Designing a minibinder against an IrrE N-terminal-like domain-containing protein

A phenylalanine projects from a helix near the end of the target chain, its ring surrounded by methionine, valine and glutamine side chains. This largely nonpolar patch belongs to an IrrE N-terminal-like domain-containing protein from the Terrabacteria group, and a 94-residue minibinder is modelled against it. All structures and binding effects described here come from computation, not from experiment.

The target sequence, possibly one domain of the full protein, is: MFDPWRMLRSMPQVTLLWVDLAEKSAVTNGVDTVWLDKHLLQVERRCSLTHELIHIERGYTSCQSASEELSVRAETARRLIPFSALLEQKRWSRSTEEIADCLWVTPRVLLDRIELLEPLEQMQFFVLDTEAAC

The starting binder is: SYDFNKDNYDEEDKESIEEKKARKHRNMFEAMMVLYKYNPGMSAAKIVKVIKKYAEFHGIFDKELIIALLRLALKELGKEKRFEDLKKEVLKLN

This is the structural model for those sequences.
């Protein structure tokens, strides 16, 4: 299972700092430093750290374009949510909030994962809405 | 949100918005194609229920657009004879 804390440990050049980021969850310089907001919930820490480490992995050092940000969001969601886990939770859960909670991701990451699906996968996901959830 | 504190460029340009909209429509067309192709025993009502869920997820609420894309998808699959049954189900939505 993907673990951003293990990923961080595999990157000894990267420093993690806990700060007050007012309006942001996390920031990185894209090289060697991640700043996480010290008030984040644990699930938010998990998702935000993953996102910033992928920036560093890709060398995105400047303010990014919408396209680059969307690609980092997609990879974050792909690493945190395997397709089989997504479908399994869809069979049992009644809402996106419940699915996100069970997968230990923020709702934003879950929505990004659903949008990332190939047409066949996305139809498999929504076909489950025509079946009894219980 | 993670790098949002830096002003990296305008929020969205006009081309980006238009590209995003066009991509949503193309993806919905492809999704209709896949849905119909891989669920041959699914009733018109269930097909349209799935299309509704997909459309809602993507913020698409225009029934005329859904019907137009559905017509194109059925034409591509050689299934035009099924269009009127599916159109009736789309018109029943909401």
């Amino acid at each position: 299972m993907f673990d951003p804390w293990r990923m961080l440990r595999s990157m000894p050049q990267v420093t993690l700092l806990w700060v007050d980021l007012a309006e942001k969850s996390a920031v990185t310089n894209g090289v060697d430093t991640v700043w996480l907001d010290k008030h984040l919930l644990q699930v938010e820490r998990r998702c935000s750290l993953t996102h910033e480490l992928i920036h560093i992995e890709r060398g995105y050092t400047s303010c990014q374009s919408a396209s680059e940000e969307l690609s980092v969001r997609a990879e974050t969601a792909r690493r945190l949510i395997p397709f089989s886990a997504l479908l399994e939770q869809k069979r049992w859960s009644r809402s996106t909030e419940e699915i996100a909670d069970c997968l230990w991701v923020t709702p934003r990451v879950l929505l990004d994962r659903i949008e990332l699906l190939e047409p066949l996968e996305q139809m498999q996901f929504f076909v489950l809405d025509t079946e009894a959830a219980c | 949100s993670y790098d949002f504190n830096k002003d990296n460029y305008d929020e969205e340009d006009k081309e980006s918005i238009e590209e995003k909209k066009a991509r949503k429509h193309r993806n919905m067309f492809e999704a209709m194609m896949v849905l119909y192709k891989y669920n041959p025993g699914m009733s018109a009502a269930k097909i349209v229920k799935v299309i509704k869920k997909y459309a809602e997820f993507h913020g698409i609420f225009d029934k005329e657009l859904i019907i137009a894309l559905l017509r194109l998808a059925l034409k591509e699959l050689g299934k035009e004879k099924r269009f009127e049954d599916l159109k009736k189900e789309v018109l029943k939505l909401n």

At the outset, the binder's first helix lies over target Pro119, Leu120 and Met123, while its second helix covers that phenylalanine, Phe126. Each round makes a pair of mutations in the best design so far, so reasons assigned to either mutation are inferences.

Round 1 combines Leu35→Glu with Tyr54→Leu, and computed binding goes down sharply. In the starting binder, Leu35 rests on target Met123, and Tyr54 spans target Gln122, Met123 and Phe126. The variant cannot be placed reliably. A carboxylate is costly to bury against methionine, and leucine offers less surface than tyrosine, so either change could be responsible.

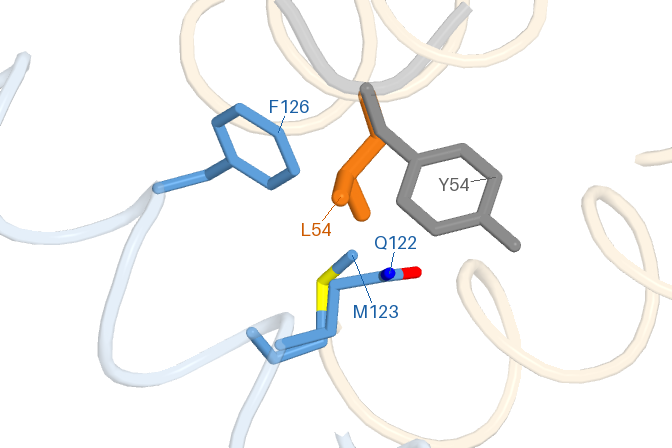
Tyr54→Leu is overlaid on the earlier pose near target Gln122, Met123 and Phe126, with the old side chain gray, the new one orange and target residues blue. Here and below, any dashes link polar atoms that lie close in one sampled model; the text goes by what most predictions agree on, which may be fewer bonds.

Round 2 tries Tyr2→Phe and Glu76→Gln, leaving predicted binding essentially unchanged. Tyr2, in the binder's opening loop, only grazes target residues such as His51 and Glu52, and phenylalanine finds no lasting contact. Position 76, in the third helix, has no steady partner with or without its charge. The starting design is kept.

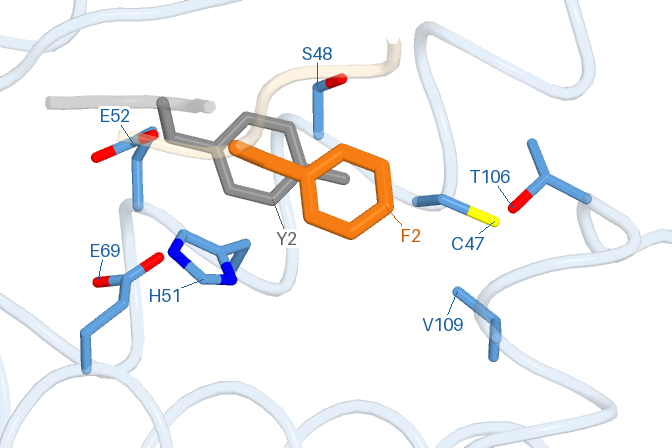
Tyr2→Phe is shown with target residues including His51, Glu52 and Glu69.

In round 3, Phe4→Tyr and Ala31→Phe have a large positive predicted effect. Loop residue 4 gives up its contact with target Lys24 and merely brushes target Arg108. On the first helix, Ala31 reaches only target Met123, whereas Phe31 meets target Gln122, Met123 and Phe126. The ring probably fills space that a methyl group leaves empty, making it the likelier contributor. Binder Phe57 also gains target Leu111, while binder Tyr54 loses Met123. Both mutations are carried forward.

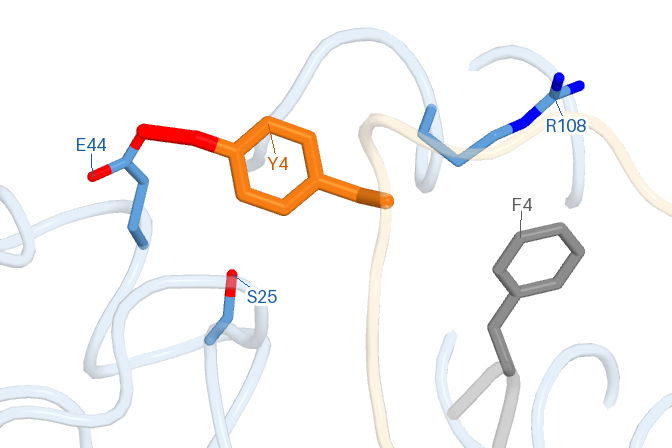
Phe4→Tyr appears near target Ser25, Glu44 and Arg108, with the old binder overlaid on the new pose.

Round 4 brings Phe31→Trp and Val34→Ile, and predicted binding is greatly reduced. Tryptophan keeps the partners of Phe31 and adds target Pro119. One helical turn away, however, Ile34 touches only Pro119, where valine also reaches target Leu120 and Met123. Binder Phe57 loses target Leu111, and a new salt bridge from binder Lys46 to target Glu131 does not compensate. Enlarging both neighbors in this way may keep the helix from seating closely.

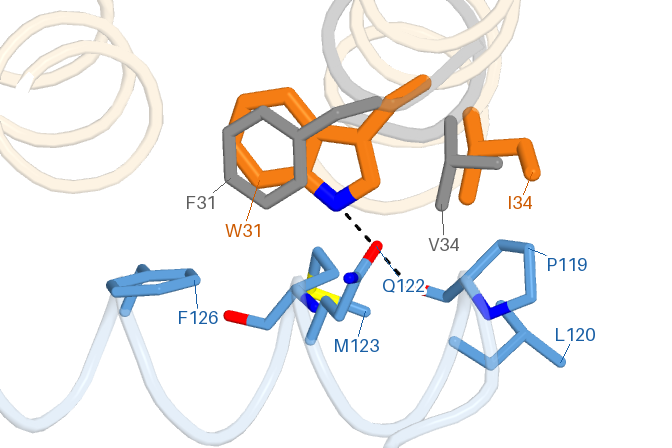
Phe31→Trp and Val34→Ile are drawn with target Pro119, Leu120, Gln122, Met123 and Phe126.

With Tyr4→Val and Phe31→Ile, the round 5 design is less likely to bind, by the model. Val4 lies against target Ser25 and Glu44 and makes a backbone hydrogen bond to the serine. Ile31 contacts target Pro119 and Gln122 but lets go of Met123 and Phe126. Other contacts appear, including a salt bridge from binder Arg23 to target Glu115, yet they seem to be worth less than a ring in the middle of the patch.

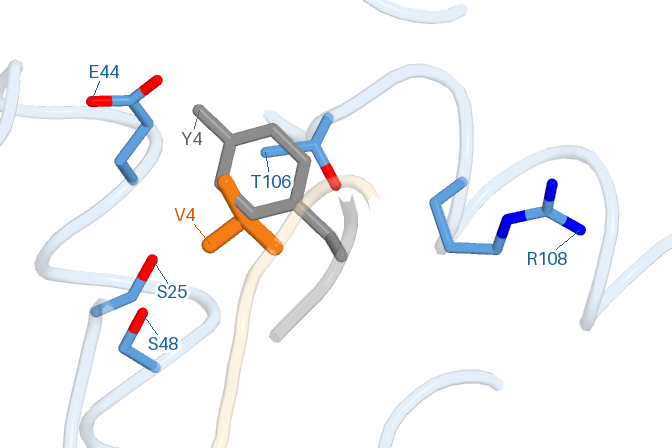
Tyr4→Val is shown among target residues including Ser25, Glu44 and Arg108.

Round 6 pairs Lys46→His with Phe57→Glu, and the predicted effect is strongly negative. These positions lie toward opposite ends of the second helix, with Lys46 against target Thr130 and Phe57 against target Leu111, Ile114, Glu115 and Phe126. No dependable arrangement emerges for the variant. The glutamate is the stronger suspect, since it would put a negative charge among nonpolar side chains and beside another acid.

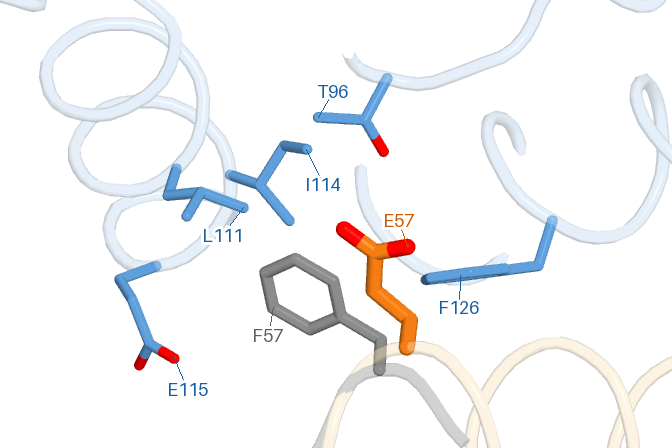
Phe57→Glu is drawn with target Thr96, Leu111, Ile114, Glu115 and Phe126.

After Tyr2→Asn and Leu35→Phe in round 7, computed binding falls steeply. Tyr2 only skims target Ala26 and Glu52, whereas Leu35 sits on target Met123. The new complex is too uncertain to inspect, but a rigid ring may not fit the space that leucine occupies. A side chain can have suitable chemistry and still have an unsuitable shape.

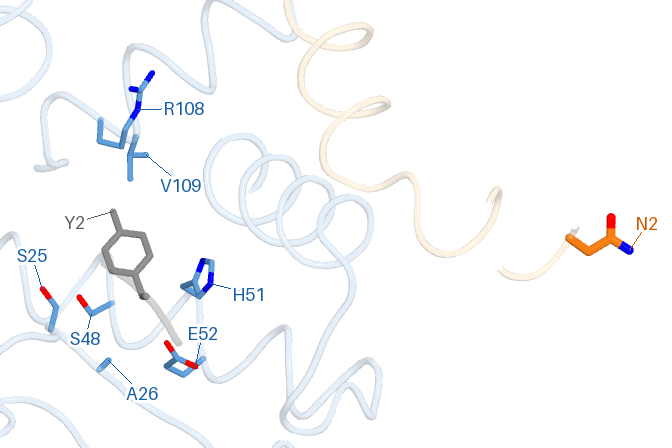
Tyr2→Asn is overlaid on the earlier pose near target Ala26, His51 and Glu52.

Round 8 introduces Met42→Arg and Lys49→Glu, which make binding much less likely in the model. Met42, in the loop between the first two helices, has no stable target contact at this stage, and Lys49 leans on target Thr130. The variant has no well-defined placement. Reversing the charge at position 49 could repel nearby target Asp129, while arginine might disturb the binder's own loop.

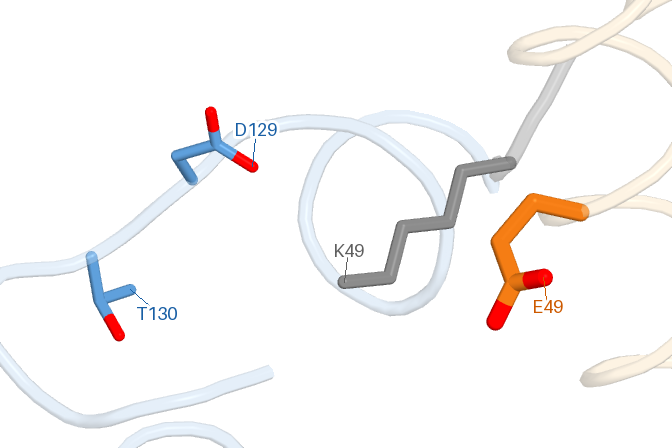
Lys49→Glu appears beside target Asp129 and Thr130.

In round 9, Tyr4→Lys and Val34→Thr reduce predicted binding. Position 4 loses its faint touch on target Arg108. Thr34 retains target Pro119 and Met123 but loses Leu120, and the binder shifts, its Lys46 pairing with target Glu131. Threonine resembles valine with a hydroxyl in place of a methyl, so the result suggests that this spot prefers a nonpolar surface.

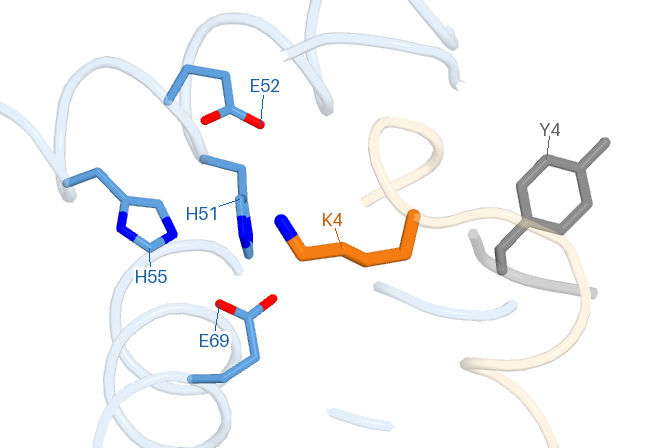
Tyr4→Lys is shown near target His51, Glu52, His55 and Glu69, with the old binder overlaid on the new pose.

Round 10 tests Lys53→Arg and Tyr54→Val, and computed binding stays about level. Lys53 touches target Asp129, whereas arginine also forms a salt bridge with it and reaches target Phe126. Val54 keeps tyrosine's contact with Phe126 but not with target Gln122, which binder Phe57 picks up. Binder Phe31, Val34 and Lys46 lose target Phe126, Met123 and Thr130, respectively. Gains and losses may cancel, and the round 3 design remains the best so far.

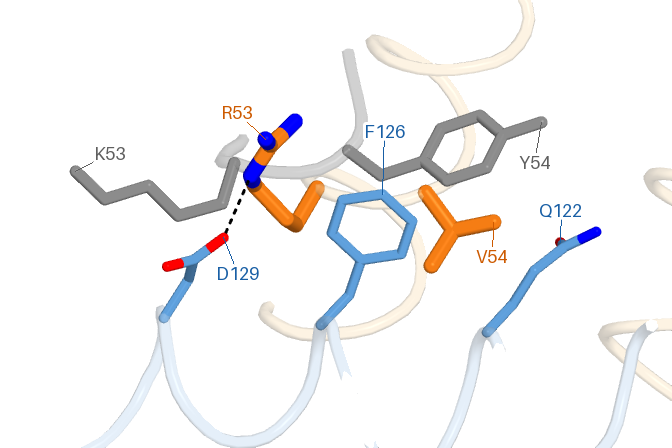
Lys53→Arg and Tyr54→Val are drawn with target Gln122, Phe126 and Asp129.

For Tyr2→His and Asn39→Ile in round 11, the predicted effect is negative. Position 2 moves from the fringe of target Ala26 and Glu52 onto target Cys63, and loop residue Ile39 settles on target Met123, which asparagine hardly reaches. Meanwhile the binder shifts, and its Val34 loses Met123. The new contacts may come at the expense of a better fit along the first helix.

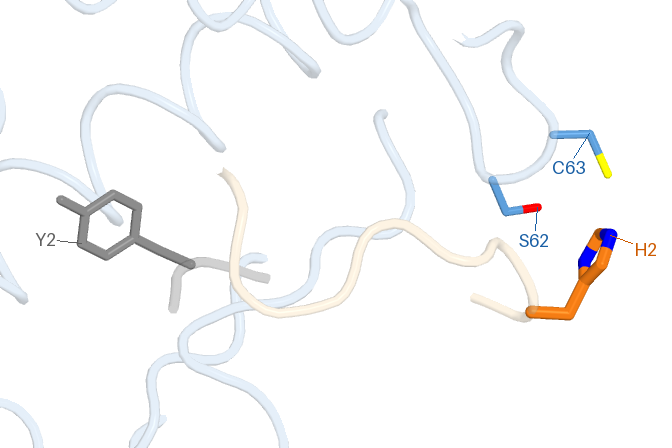
Tyr2→His appears near target Ser62 and Cys63, with the old binder overlaid on the new pose.

Round 12 makes Lys46→Glu and Lys53→Asn, and computed binding goes far down. The original lysines lie against target Thr130 and Asp129, respectively, and without them the model settles on no clear complex. Removing positive charge and adding an acid plausibly suits this stretch poorly, because the target carries both Asp129 and Glu131 here.

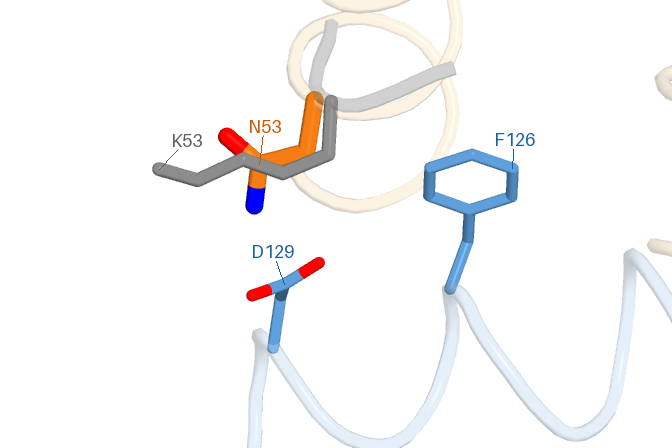
Lys53→Asn is overlaid on the earlier pose beside target Phe126 and Asp129.

Round 13 combines Tyr2→Glu with Val34→Phe, and predicted binding is improved. Glu2 has no steady partner, where tyrosine had only glancing ones. Phe34 meets the same target residues as valine, Pro119, Leu120 and Met123, but its broad ring probably covers them more fully. The binder shifts, bringing its Asn27 and Glu30 onto target Pro119 and its Lys53 onto target Phe126. In exchange, binder Lys49 leaves target Thr130 and binder Phe57 leaves target Leu111. With both mutations, this becomes the best design so far.

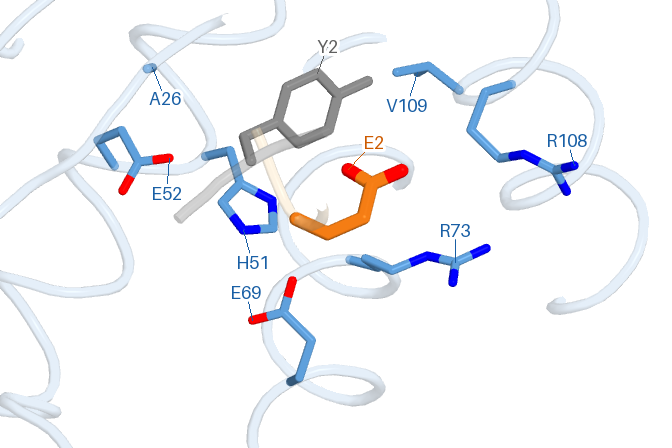
Tyr2→Glu is shown with target residues including Ala26, Glu52, Arg73 and Arg108.

In round 14, Tyr4→Val and Phe34→Leu send computed binding down. Neither residue at position 4 holds on to the target. Leu34 keeps target Pro119 and Leu120 but misses Met123, and binder Asn27 comes away from Pro119. Leucine is also hydrophobic, but it apparently spans this surface less well than the ring.

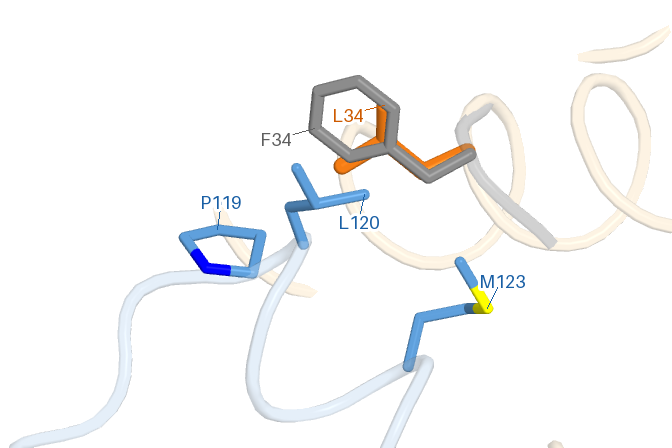
Phe34→Leu is drawn with target Pro119, Leu120 and Met123.

Round 15 pairs Phe34→Met with Tyr54→Asp, and the design is far less likely to bind, by the model. It gives up one ring over target Pro119, Leu120 and Met123 and another against target Gln122 and Phe126, and its own contacts cannot be assigned with confidence. Since valine is tolerated at position 54 in round 10, aspartate's charge may matter more than its size. Flexible methionine could add to the loss.

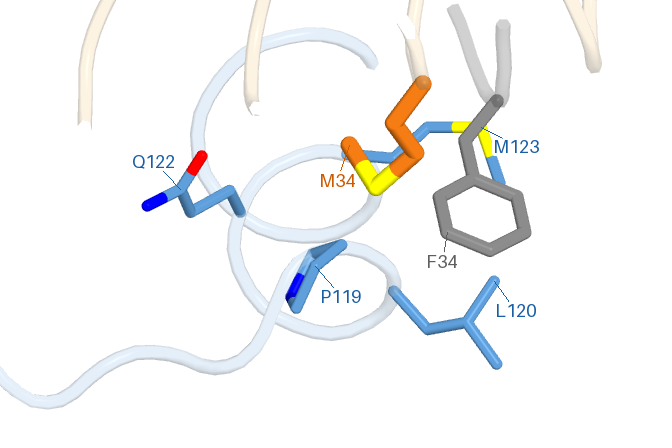
Phe34→Met appears with target Pro119, Leu120, Gln122 and Met123.

Lys6→Val and Phe31→Leu follow in round 16, with a large negative predicted effect. Lys6, in the opening loop, scarcely reaches target Ser62, while Phe31 nests among target Gln122, Met123 and Phe126. There is no trustworthy structure for the variant, but the result agrees with the isoleucine and tryptophan rounds in suggesting that position 31 favors phenylalanine's particular size and shape.

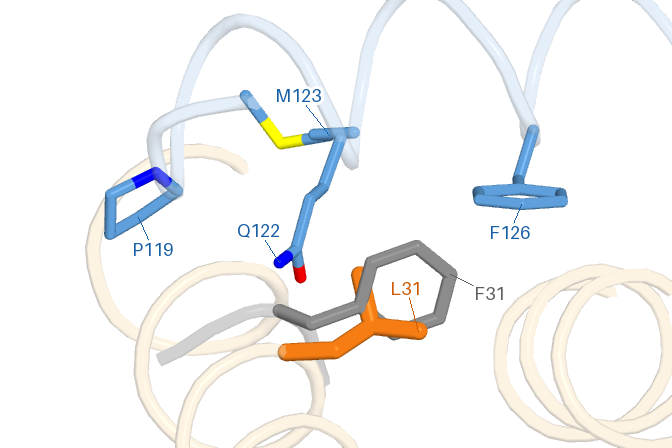
Phe31→Leu is shown with target Pro119, Gln122, Met123 and Phe126.

Round 17 tries Tyr4→Phe and Tyr54→Arg, and predicted binding is heavily reduced. Tyr4 has no persistent target contact to lose, whereas Tyr54 lies against target Gln122 and Phe126. The variant's placement is again uncertain. As with aspartate, the likely difficulty is burying a charge beside the target's ring, even with acidic residues nearby.

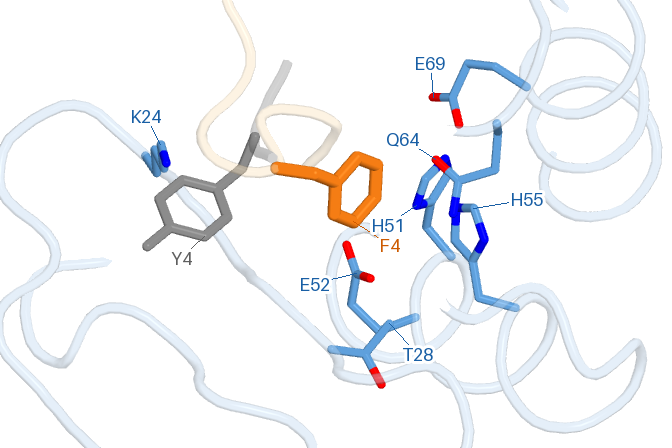
Tyr4→Phe is drawn with target residues including Lys24, His51 and Glu52.

The best design overall comes from round 13 and carries Tyr2→Glu, Phe4→Tyr, Ala31→Phe and Val34→Phe. Its predicted binding is greatly improved over the start, and its interface is modelled with confidence.

Its sequence is: SEDYNKDNYDEEDKESIEEKKARKHRNMFEFMMFLYKYNPGMSAAKIVKVIKKYAEFHGIFDKELIIALLRLALKELGKEKRFEDLKKEVLKLN

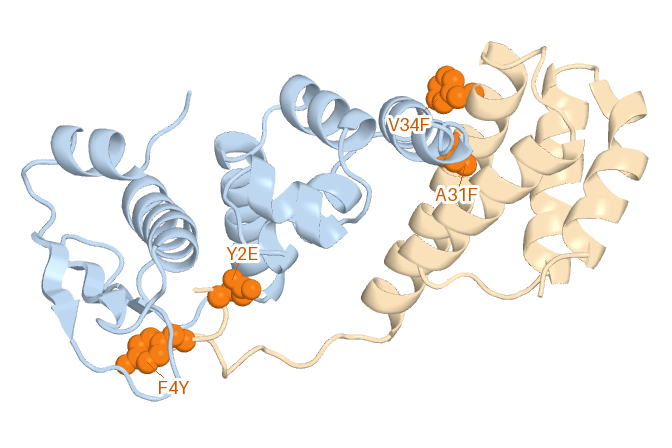
The whole final complex is shown with the target pale blue, the binder pale orange and the side chains that differ from the start as orange spheres.

The predictions favor a binder that covers target Pro119, Leu120, Met123 and Phe126 with closely fitted nonpolar side chains. On the binder's first helix, that means phenylalanine at positions 31 and 34, supported by Leu35 and Tyr38. On the second, it means Val50 and an uncharged residue at position 54 against target Phe126, with Phe57 extending to target Ile114 and Glu115 and His58 hydrogen-bonding to target Gln122. Binder Tyr38, Val50 and His58 are never varied, so their roles rest on contacts alone. Positive side chains at binder positions 46, 49 and 53 appear to suit the target's acidic edge.

The predictions disfavor designs with acids at binder positions 35 or 57, either charge at 54, or acids in place of those lysines. Bulk alone is a poor guide, since designs with Trp31 or Phe35 fare badly, and extra contacts from the opening loop bring no evident benefit. Although the paired mutations leave each individual preference tentative, together they point to well-matched rings on the nonpolar patch, with charges kept to its rim.